The starting design is a nanobody that sits against a helix and the following loop of a DUF1798 domain-containing protein from Staphylococcus. All the structures and binding effects described here are computed, and none has been measured.

Target sequence: MDTMLINDLINELHTIEDRYNIVKNSETNYDFYEVVYPYSQAIDTKLENLIKLKPQIIQLSYMNANKFDLLIKSYKELSVDCHFYRTSKKLFNEKLKAVNYDLNYIYQTIEG

Starting nanobody: QVQLVESGGGLVQAGGSLRLSCAVSGRTSSTGSFGWFRQAPGKEREFVAGILRSPGLTYVADSAKGRFTISRDNAKNSVYLQMDSLKPEDTALYYCAASNDLLLKRLPRPENYDYWGQGTQVTVSS

The predicted pose of the binder on its target:
């Protein structure tokens, strides 16, 4: 139904990845109140709209309620964790790839 | 190793506009913020405006608020200073600078910047 929302969330992963790369290369953190909190709130709002589509998304062949809930949880975690040097590179990249895969599956299956 | 090259300076009449550019090259991946500073003859170097690489949050000195705008183009690795309503008091050598700092409140402090350009002259005639 709302493929523009899903595509927006896919594209936003580039911002998340870019911020993480800046953090790891600069070895500094973003300010929580000036940057992290406003960003995480904006992401949460987008995710609330995706949650409204949950009944439709969990009907897709490779989706279910547990996978959808994990997708939402993982996206929220990425939106915060990308701002901190302590975030594990391995775990961050694994989570980023999983979220990207799930969102692209949803997008392509709805489009198609 | 980050290199900064300013351009766009020149002579302009009071009330006029100029757009300064700062081409950023080298190991830009560690650069988190950019600033414009200026220095008039016989005066100390002063902060004009600064910007975070991501998000593009800005901080503008009181002397420049409403007249100057700092911006960035990630695709061109460039930082800009749009200067409008120029006054003779804006005459100075303008420097672009880069830092790994991600804190907006620290952008005005020149000691936080690791890399500096050579400067571009802006002269505003009355």
């Amino acid at each position: 139904m709302d493929t523009m929302l899903i595509n927006d969330l896919i594209n936003e992963l580039h911002t998340i990845e870019d911020r993480y790369n800046i953090v790891k290369n600069s070895e500094t953190n973003y300010d929580f109140y000036e940057v992290v909190y406003p960003y995480s709130q904006a992401i949460d709002t987008k995710l609330e709209n995706l949650i409204k589509l949950k009944p439709q998304i969990i009907q897709l062949s490779y989706m279910n309620a547990n996978k959808f809930d994990l997708l939402i949880k993982s996206y929220k975690e990425l939106s915060v964790d990308c701002h901190f040097y302590r975030t594990s590179k391995k775990l961050f990249n694994e989570k980023l790839k999983a979220v990207n895969y799930d969102l692209n599956y949803i997008y392509q299956t709805i489009e198609g | 190793q980050v290199q900064l090259v300013e351009s766009g300076g020149g002579l302009v009449q009071a009330g006029g506009s100029l757009r300064l550019s700062c081409a950023v090259s080298g190991r830009t991946s560690s650069t988190g913020s950019f600033g414009w500073f200026r220095q008039a003859p016989g005066k100390e170097r002063e902060f004009v405006a600064g910007i975070l690489r991501s998000p593009g949050l800005t901080y503008v000195a009181d002397s420049a608020k409403g007249r100057f705008t700092i911006s960035r183009d990630n695709a061109k690795n460039s930082v800009y200073l749009q200067m409008d309503s120029l006054k003779p008091e804006d005459t100075a050598l303008y420097y672009c600078a880069a830092s790994n700092d991600l804190l907006l409140k620290r952008l005005p402090r020149p000691e936080n910047y690791d890399y500096w350009g050579q400067g571009t002259q802006v002269t505003v005639s009355s």

Numbering runs sequentially along each chain, without an antibody scheme. In CDR1, S29 and S30 lie against target N25. In CDR2, R53 forms a salt bridge with target D18, S54 hydrogen-bonds to target R19 and Y30, and P55 rests on target R19 and V35. CDR3 covers the helix end and loop through N100, L102 and L103. Each mutant is compared with the best design so far, called the reference.

The first mutant combines S29->Q and P55->Q, changing the serine beside target N25 and the proline against target R19 and V35. The result is a predicted loss, and the nanobody cannot be placed reliably. Losing the rigid proline ring may loosen CDR2, though either replacement could be responsible.

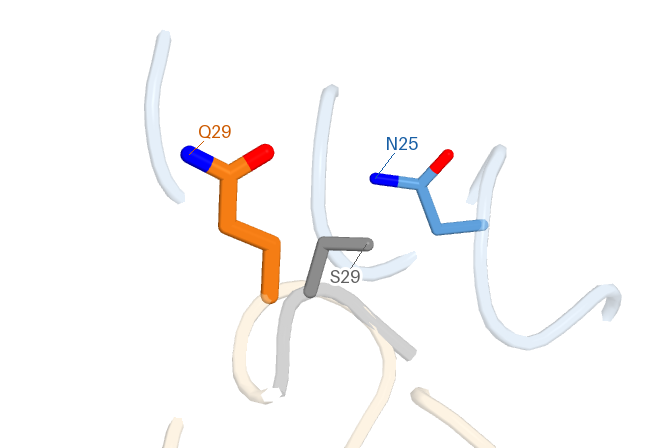
S29->Q is overlaid on the reference pose near target N25, with the old side chain gray, the new one orange and the target blue. The close-ups each come from a single predicted structure, whose polar contacts are dashed; a bond that most other predictions lack is treated as absent in the text.

Next come G32->P, P55->K and N100->F. G32 grazes target I22, P55 meets target R19 and V35, and N100 hydrogen-bonds to target S26 and T28. Predicted affinity decreases, with no dependable binding mode. A lysine near target R19 could be repelled, and phenylalanine cannot make asparagine's side-chain hydrogen bond, but these effects are not separated.

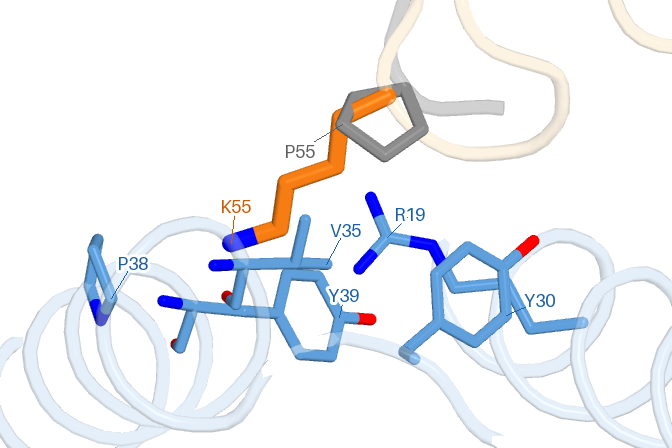
P55->K is overlaid on the reference pose among target R19, Y30, V35, P38 and Y39.

L103->N alone replaces the leucine lying against target D31. This is predicted to be damaging, and the pose becomes uncertain. In the starting loop, the smaller, polar asparagine may fail to make up for leucine's packing.

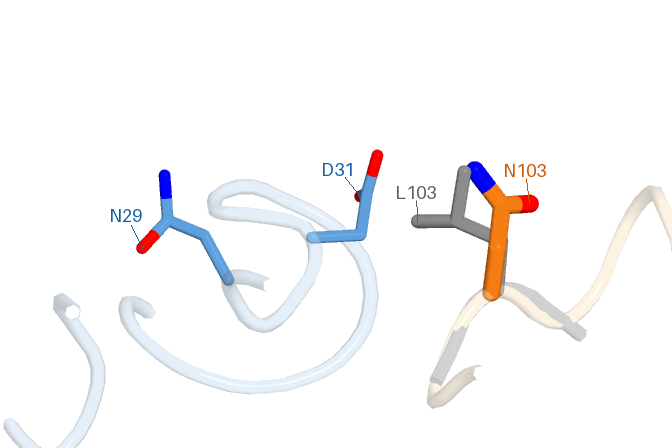
L103->N is overlaid on the reference pose beside target N29 and D31.

The same L103->N, facing target D31, is then combined with D101->T and P108->V, at two positions with no steady target contact. The predicted gain is large, and this mutant becomes the reference.

The new side chains touch little: T101 brushes target T28, N103 brushes target D31 and E34, and V108 has no steady partner. Nearby, however, L102 now reaches target V23, and the L104 backbone hydrogen-bonds to target E34. The R53 salt bridge disappears, as does the packing of S30 against target N25 and of N100 against target S26. Since L103->N alone is a predicted loss, one or both companions probably matter, perhaps by reshaping CDR3 or removing a negative charge near an acidic target loop.

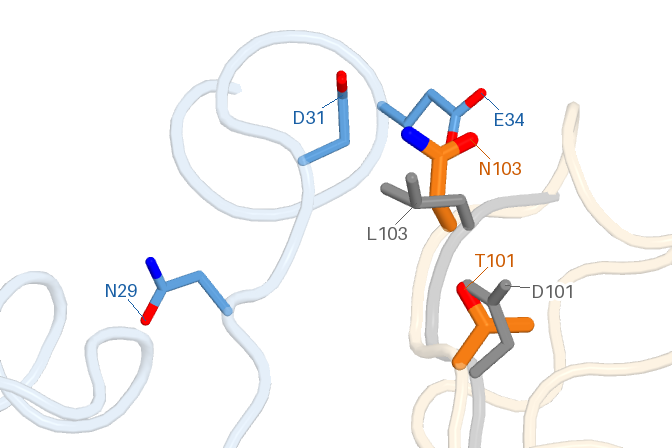
L103->N and D101->T are shown with target N29, D31 and E34.

On this background, one mutant carries S54->L, N100->V and L102->G. S54 bonds to target R19 and Y30, N100 bonds to target S26 and T28, and L102 nestles among target I22, V23, T28, N29 and Y30. The predicted effect is strongly negative, and no convincing complex emerges. Stripping away the well-surrounded L102 side chain is a plausible cause, although the other replacements may contribute.

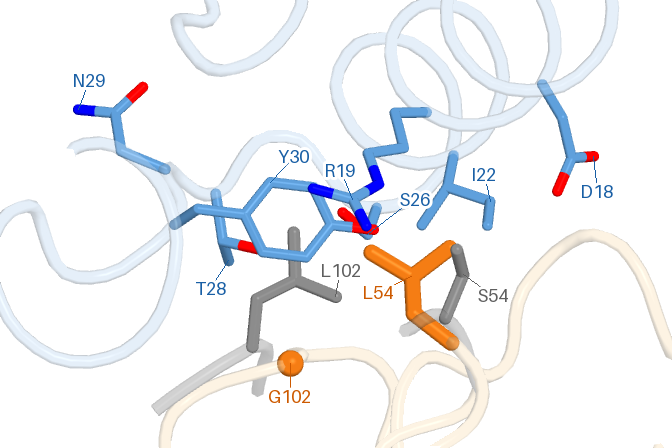
L102->G and S54->L are overlaid on the reference pose near target R19, I22, T28 and Y30.

S54->A removes just the hydroxyl from the serine that bonds to target R19 and, through its backbone, target Y30. Predicted affinity decreases sharply, leaving the placement unresolved. Alanine presumably gives up the side-chain hydrogen bond while being too small to offer much packing in exchange.

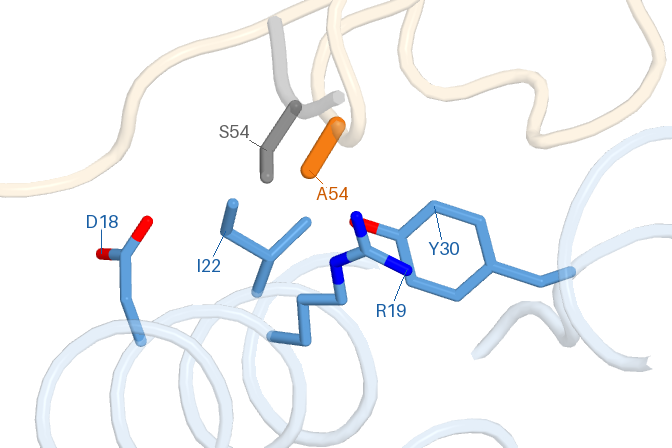
S54->A is overlaid on the reference pose with target D18, R19, I22 and Y30.

N103->H changes the asparagine that lightly touches target D31 and E34. It is predicted to be tolerated, with no clear advantage, so the reference keeps N103. The histidine lies against target D31 and hydrogen-bonds to it and to the target N29 backbone, while the binder's K105 backbone gains a bond to target E34. The added contacts do not explain the flat outcome.

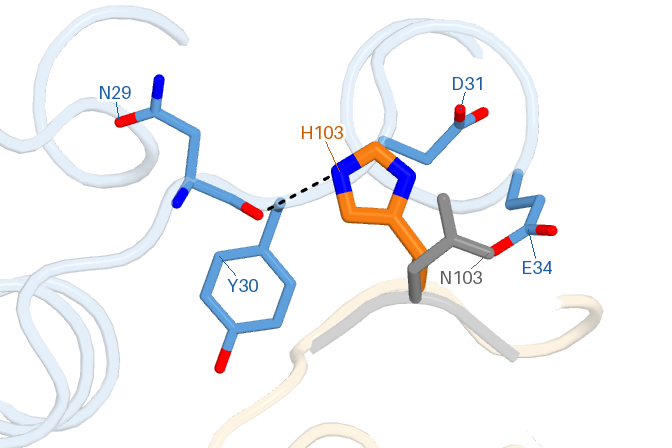
N103->H is shown with target N29, Y30, D31 and E34.

N100->L and L104->M alter two hydrogen-bonding CDR3 residues, the former paired with target S26 and T28, the latter with target E34. A large predicted loss follows, without a trustworthy pose. Methionine could in principle keep a backbone bond, whereas leucine's side chain cannot bond to the target S26 backbone, so position 100 is the likelier cause.

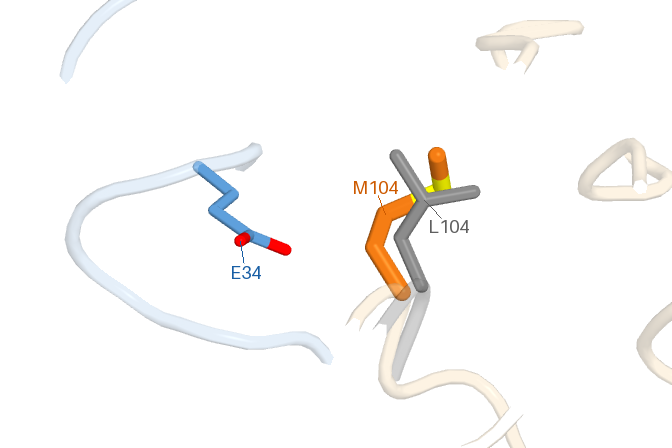
L104->M is shown beside target E34.

Another mutant joins S29->D, L57->I and L102->A. S29 contacts target N25, L57 skims target E34 and V35, and L102 spans the patch from target I22 to Y30. The combination is predicted to be very damaging, and the docking is unclear. Alanine would leave much of leucine's space empty, which may be the main problem.

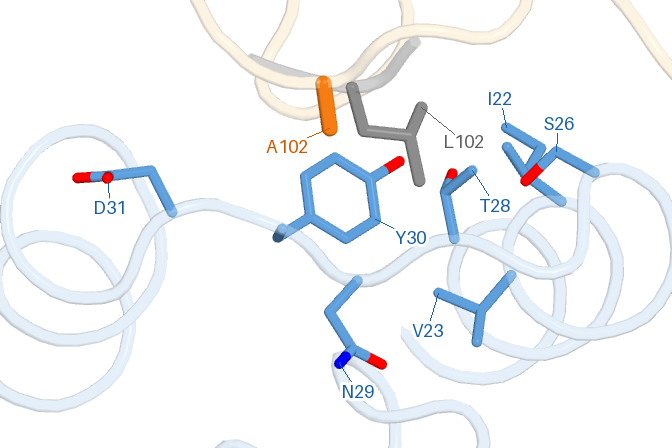
L102->A is overlaid on the reference pose among target I22, V23, T28, N29 and Y30.

P55->V, L57->D and L104->Y change the proline against target R19 and V35, the leucine at the edge of target E34 and V35, and the leucine whose backbone bonds to target E34. Predicted affinity decreases greatly, and no reliable contacts can be assigned. Aspartate near target E34 may be repelled, though the lost proline or bulky tyrosine could also matter.

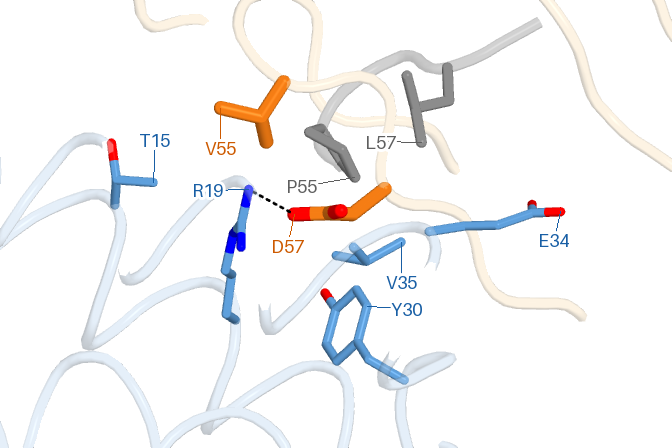
P55->V and L57->D are shown with target T15, R19, Y30, E34 and V35.

S33->G, T101->N and N103->L involve lightly engaged residues: S33 has no steady partner, T101 grazes target T28, and N103 grazes target D31 and E34. The predicted loss is large, and the binding mode is uncertain. Such faint contacts do not account for it, so altered loop shape is a possibility.

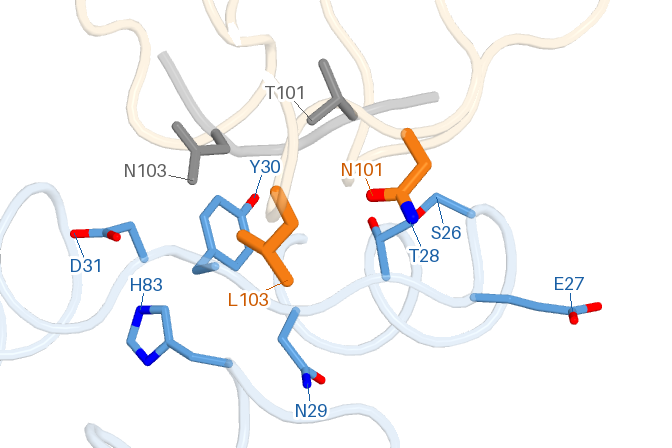
N103->L and T101->N are overlaid on the reference pose near target T28, N29 and D31.

T31->V is paired with S54->L. T31 makes no steady contact, while S54 bonds to target R19 and Y30. The predicted effect is positive, and both replacements enter the reference.

V31 also lacks a steady partner. L54 keeps the backbone bond to target Y30 and trades the hydrogen bond to target R19 for packing against target D18, R19 and I22. Even charged residues have carbon-rich stems, and leucine can probably cover those where alanine falls short. This points to position 54, although V31 could help indirectly. It also suggests that the earlier predicted loss involving S54->L came from its CDR3 companions.

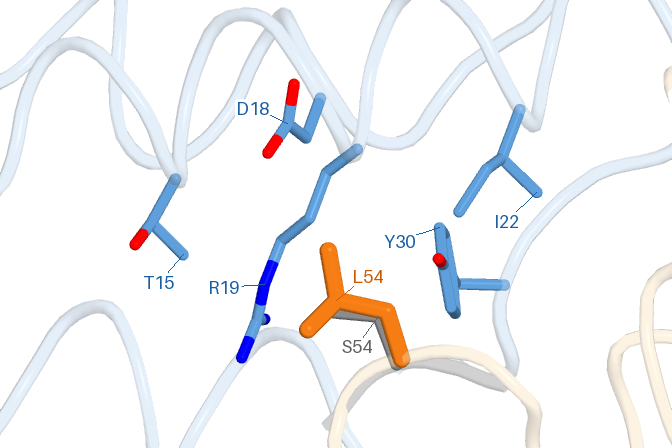
S54->L is shown with target T15, D18, R19, I22 and Y30.

R53->M, N100->Q and L102->S come next. R53 leans on target I22, N100 bonds to the target S26 backbone, and L102 still sits between the target's helix and loop. The predicted effect is heavily negative, with no settled pose. Small, polar serine seems a poor substitute for leucine here, and glutamine's extra length could misalign the hydrogen bond, but no replacement is tested alone.

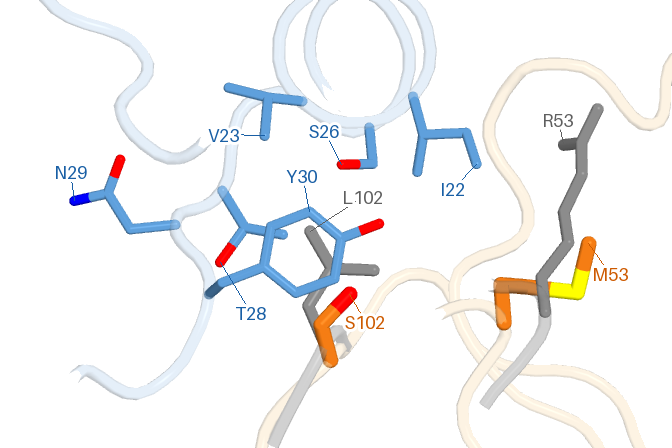
L102->S and R53->M are overlaid on the reference pose near target I22, V23, T28 and Y30.

S29->E puts an acidic side chain in place of the serine against target N25. Predicted affinity is essentially unchanged, and the reference stays. Glutamate keeps that contact, while the L104 backbone bond to target E34 drops out. This position appears to have room for a longer, charged residue.

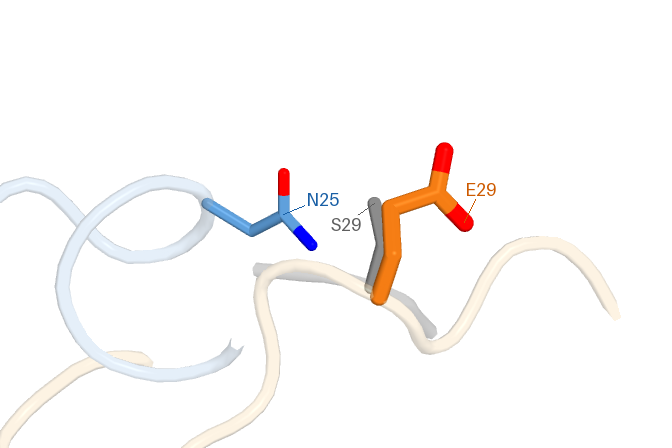
S29->E is shown beside target N25.

N103->K again replaces the asparagine brushing target D31 and E34. It is predicted to be advantageous and is carried into the reference. Lysine lies against target D31 and hydrogen-bonds to the target N29 backbone, and the binder's K105 backbone bonds to target E34. Histidine makes similar contacts without a predicted gain, so the difference may be lysine's positive charge near the acidic loop, although no salt bridge is seen.

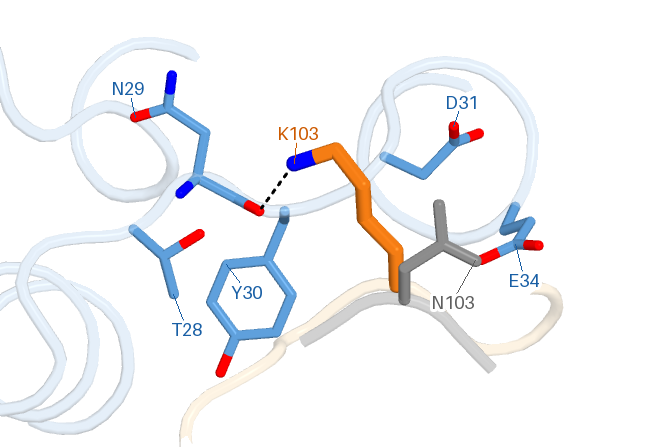
N103->K is shown with target T28, N29, Y30, D31 and E34.

S29->A trims the serine that meets target N25. The predicted effect is neutral, so S29 is retained. Alanine makes the same contact, suggesting that the hydroxyl contributes little here.

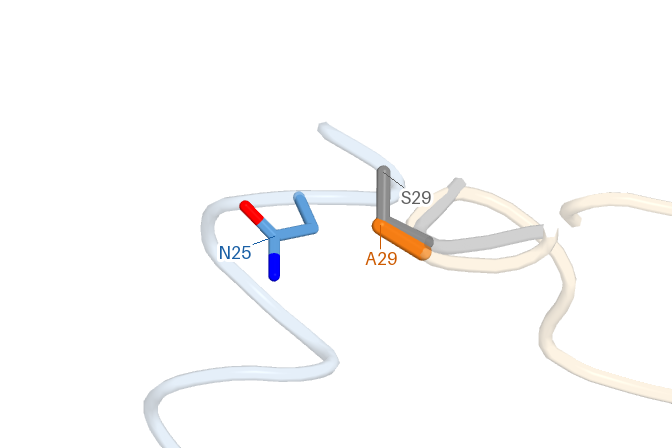
S29->A is shown beside target N25.

The best design overall carries T31->V, S54->L, D101->T, L103->K and P108->V. It shows a large predicted gain over the start, with a confidently modelled interface.

Final nanobody: QVQLVESGGGLVQAGGSLRLSCAVSGRTSSVGSFGWFRQAPGKEREFVAGILRLPGLTYVADSAKGRFTISRDNAKNSVYLQMDSLKPEDTALYYCAASNTLKLKRLVRPENYDYWGQGTQVTVSS

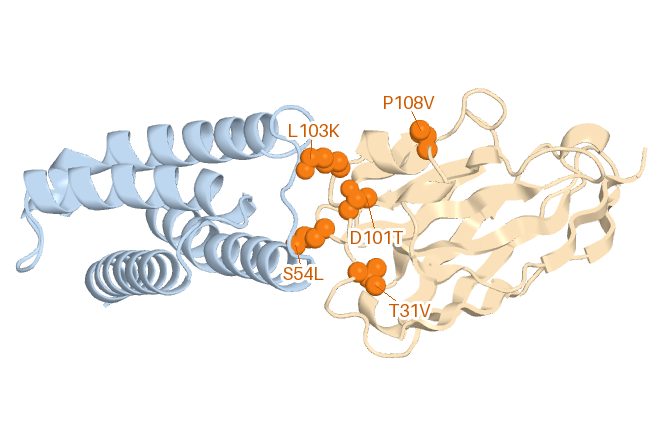
The whole final complex has the target pale blue, the binder pale orange and the side chains that differ from the start as orange spheres.

For this target, the predictions favor leucine at binder position 54 against the helix at target D18, R19 and I22, and leucine at 102 where that helix meets the loop. Around them, they favor proline at 55, asparagine at 100 to bond to the target S26 backbone, and lysine at 103 beside target D31, with the backbone of 104 and 105 presented to target E34. Binder V31, T101 and V108 are worth keeping, although their individual roles are unresolved, while position 29 accepts serine, alanine or glutamate.

The predictions argue directly against alanine at 54. With less certainty, because the evidence comes from combined replacements, they also discourage shrinking L102, replacing N100 or P55, and placing an acidic residue at 57 near target E34.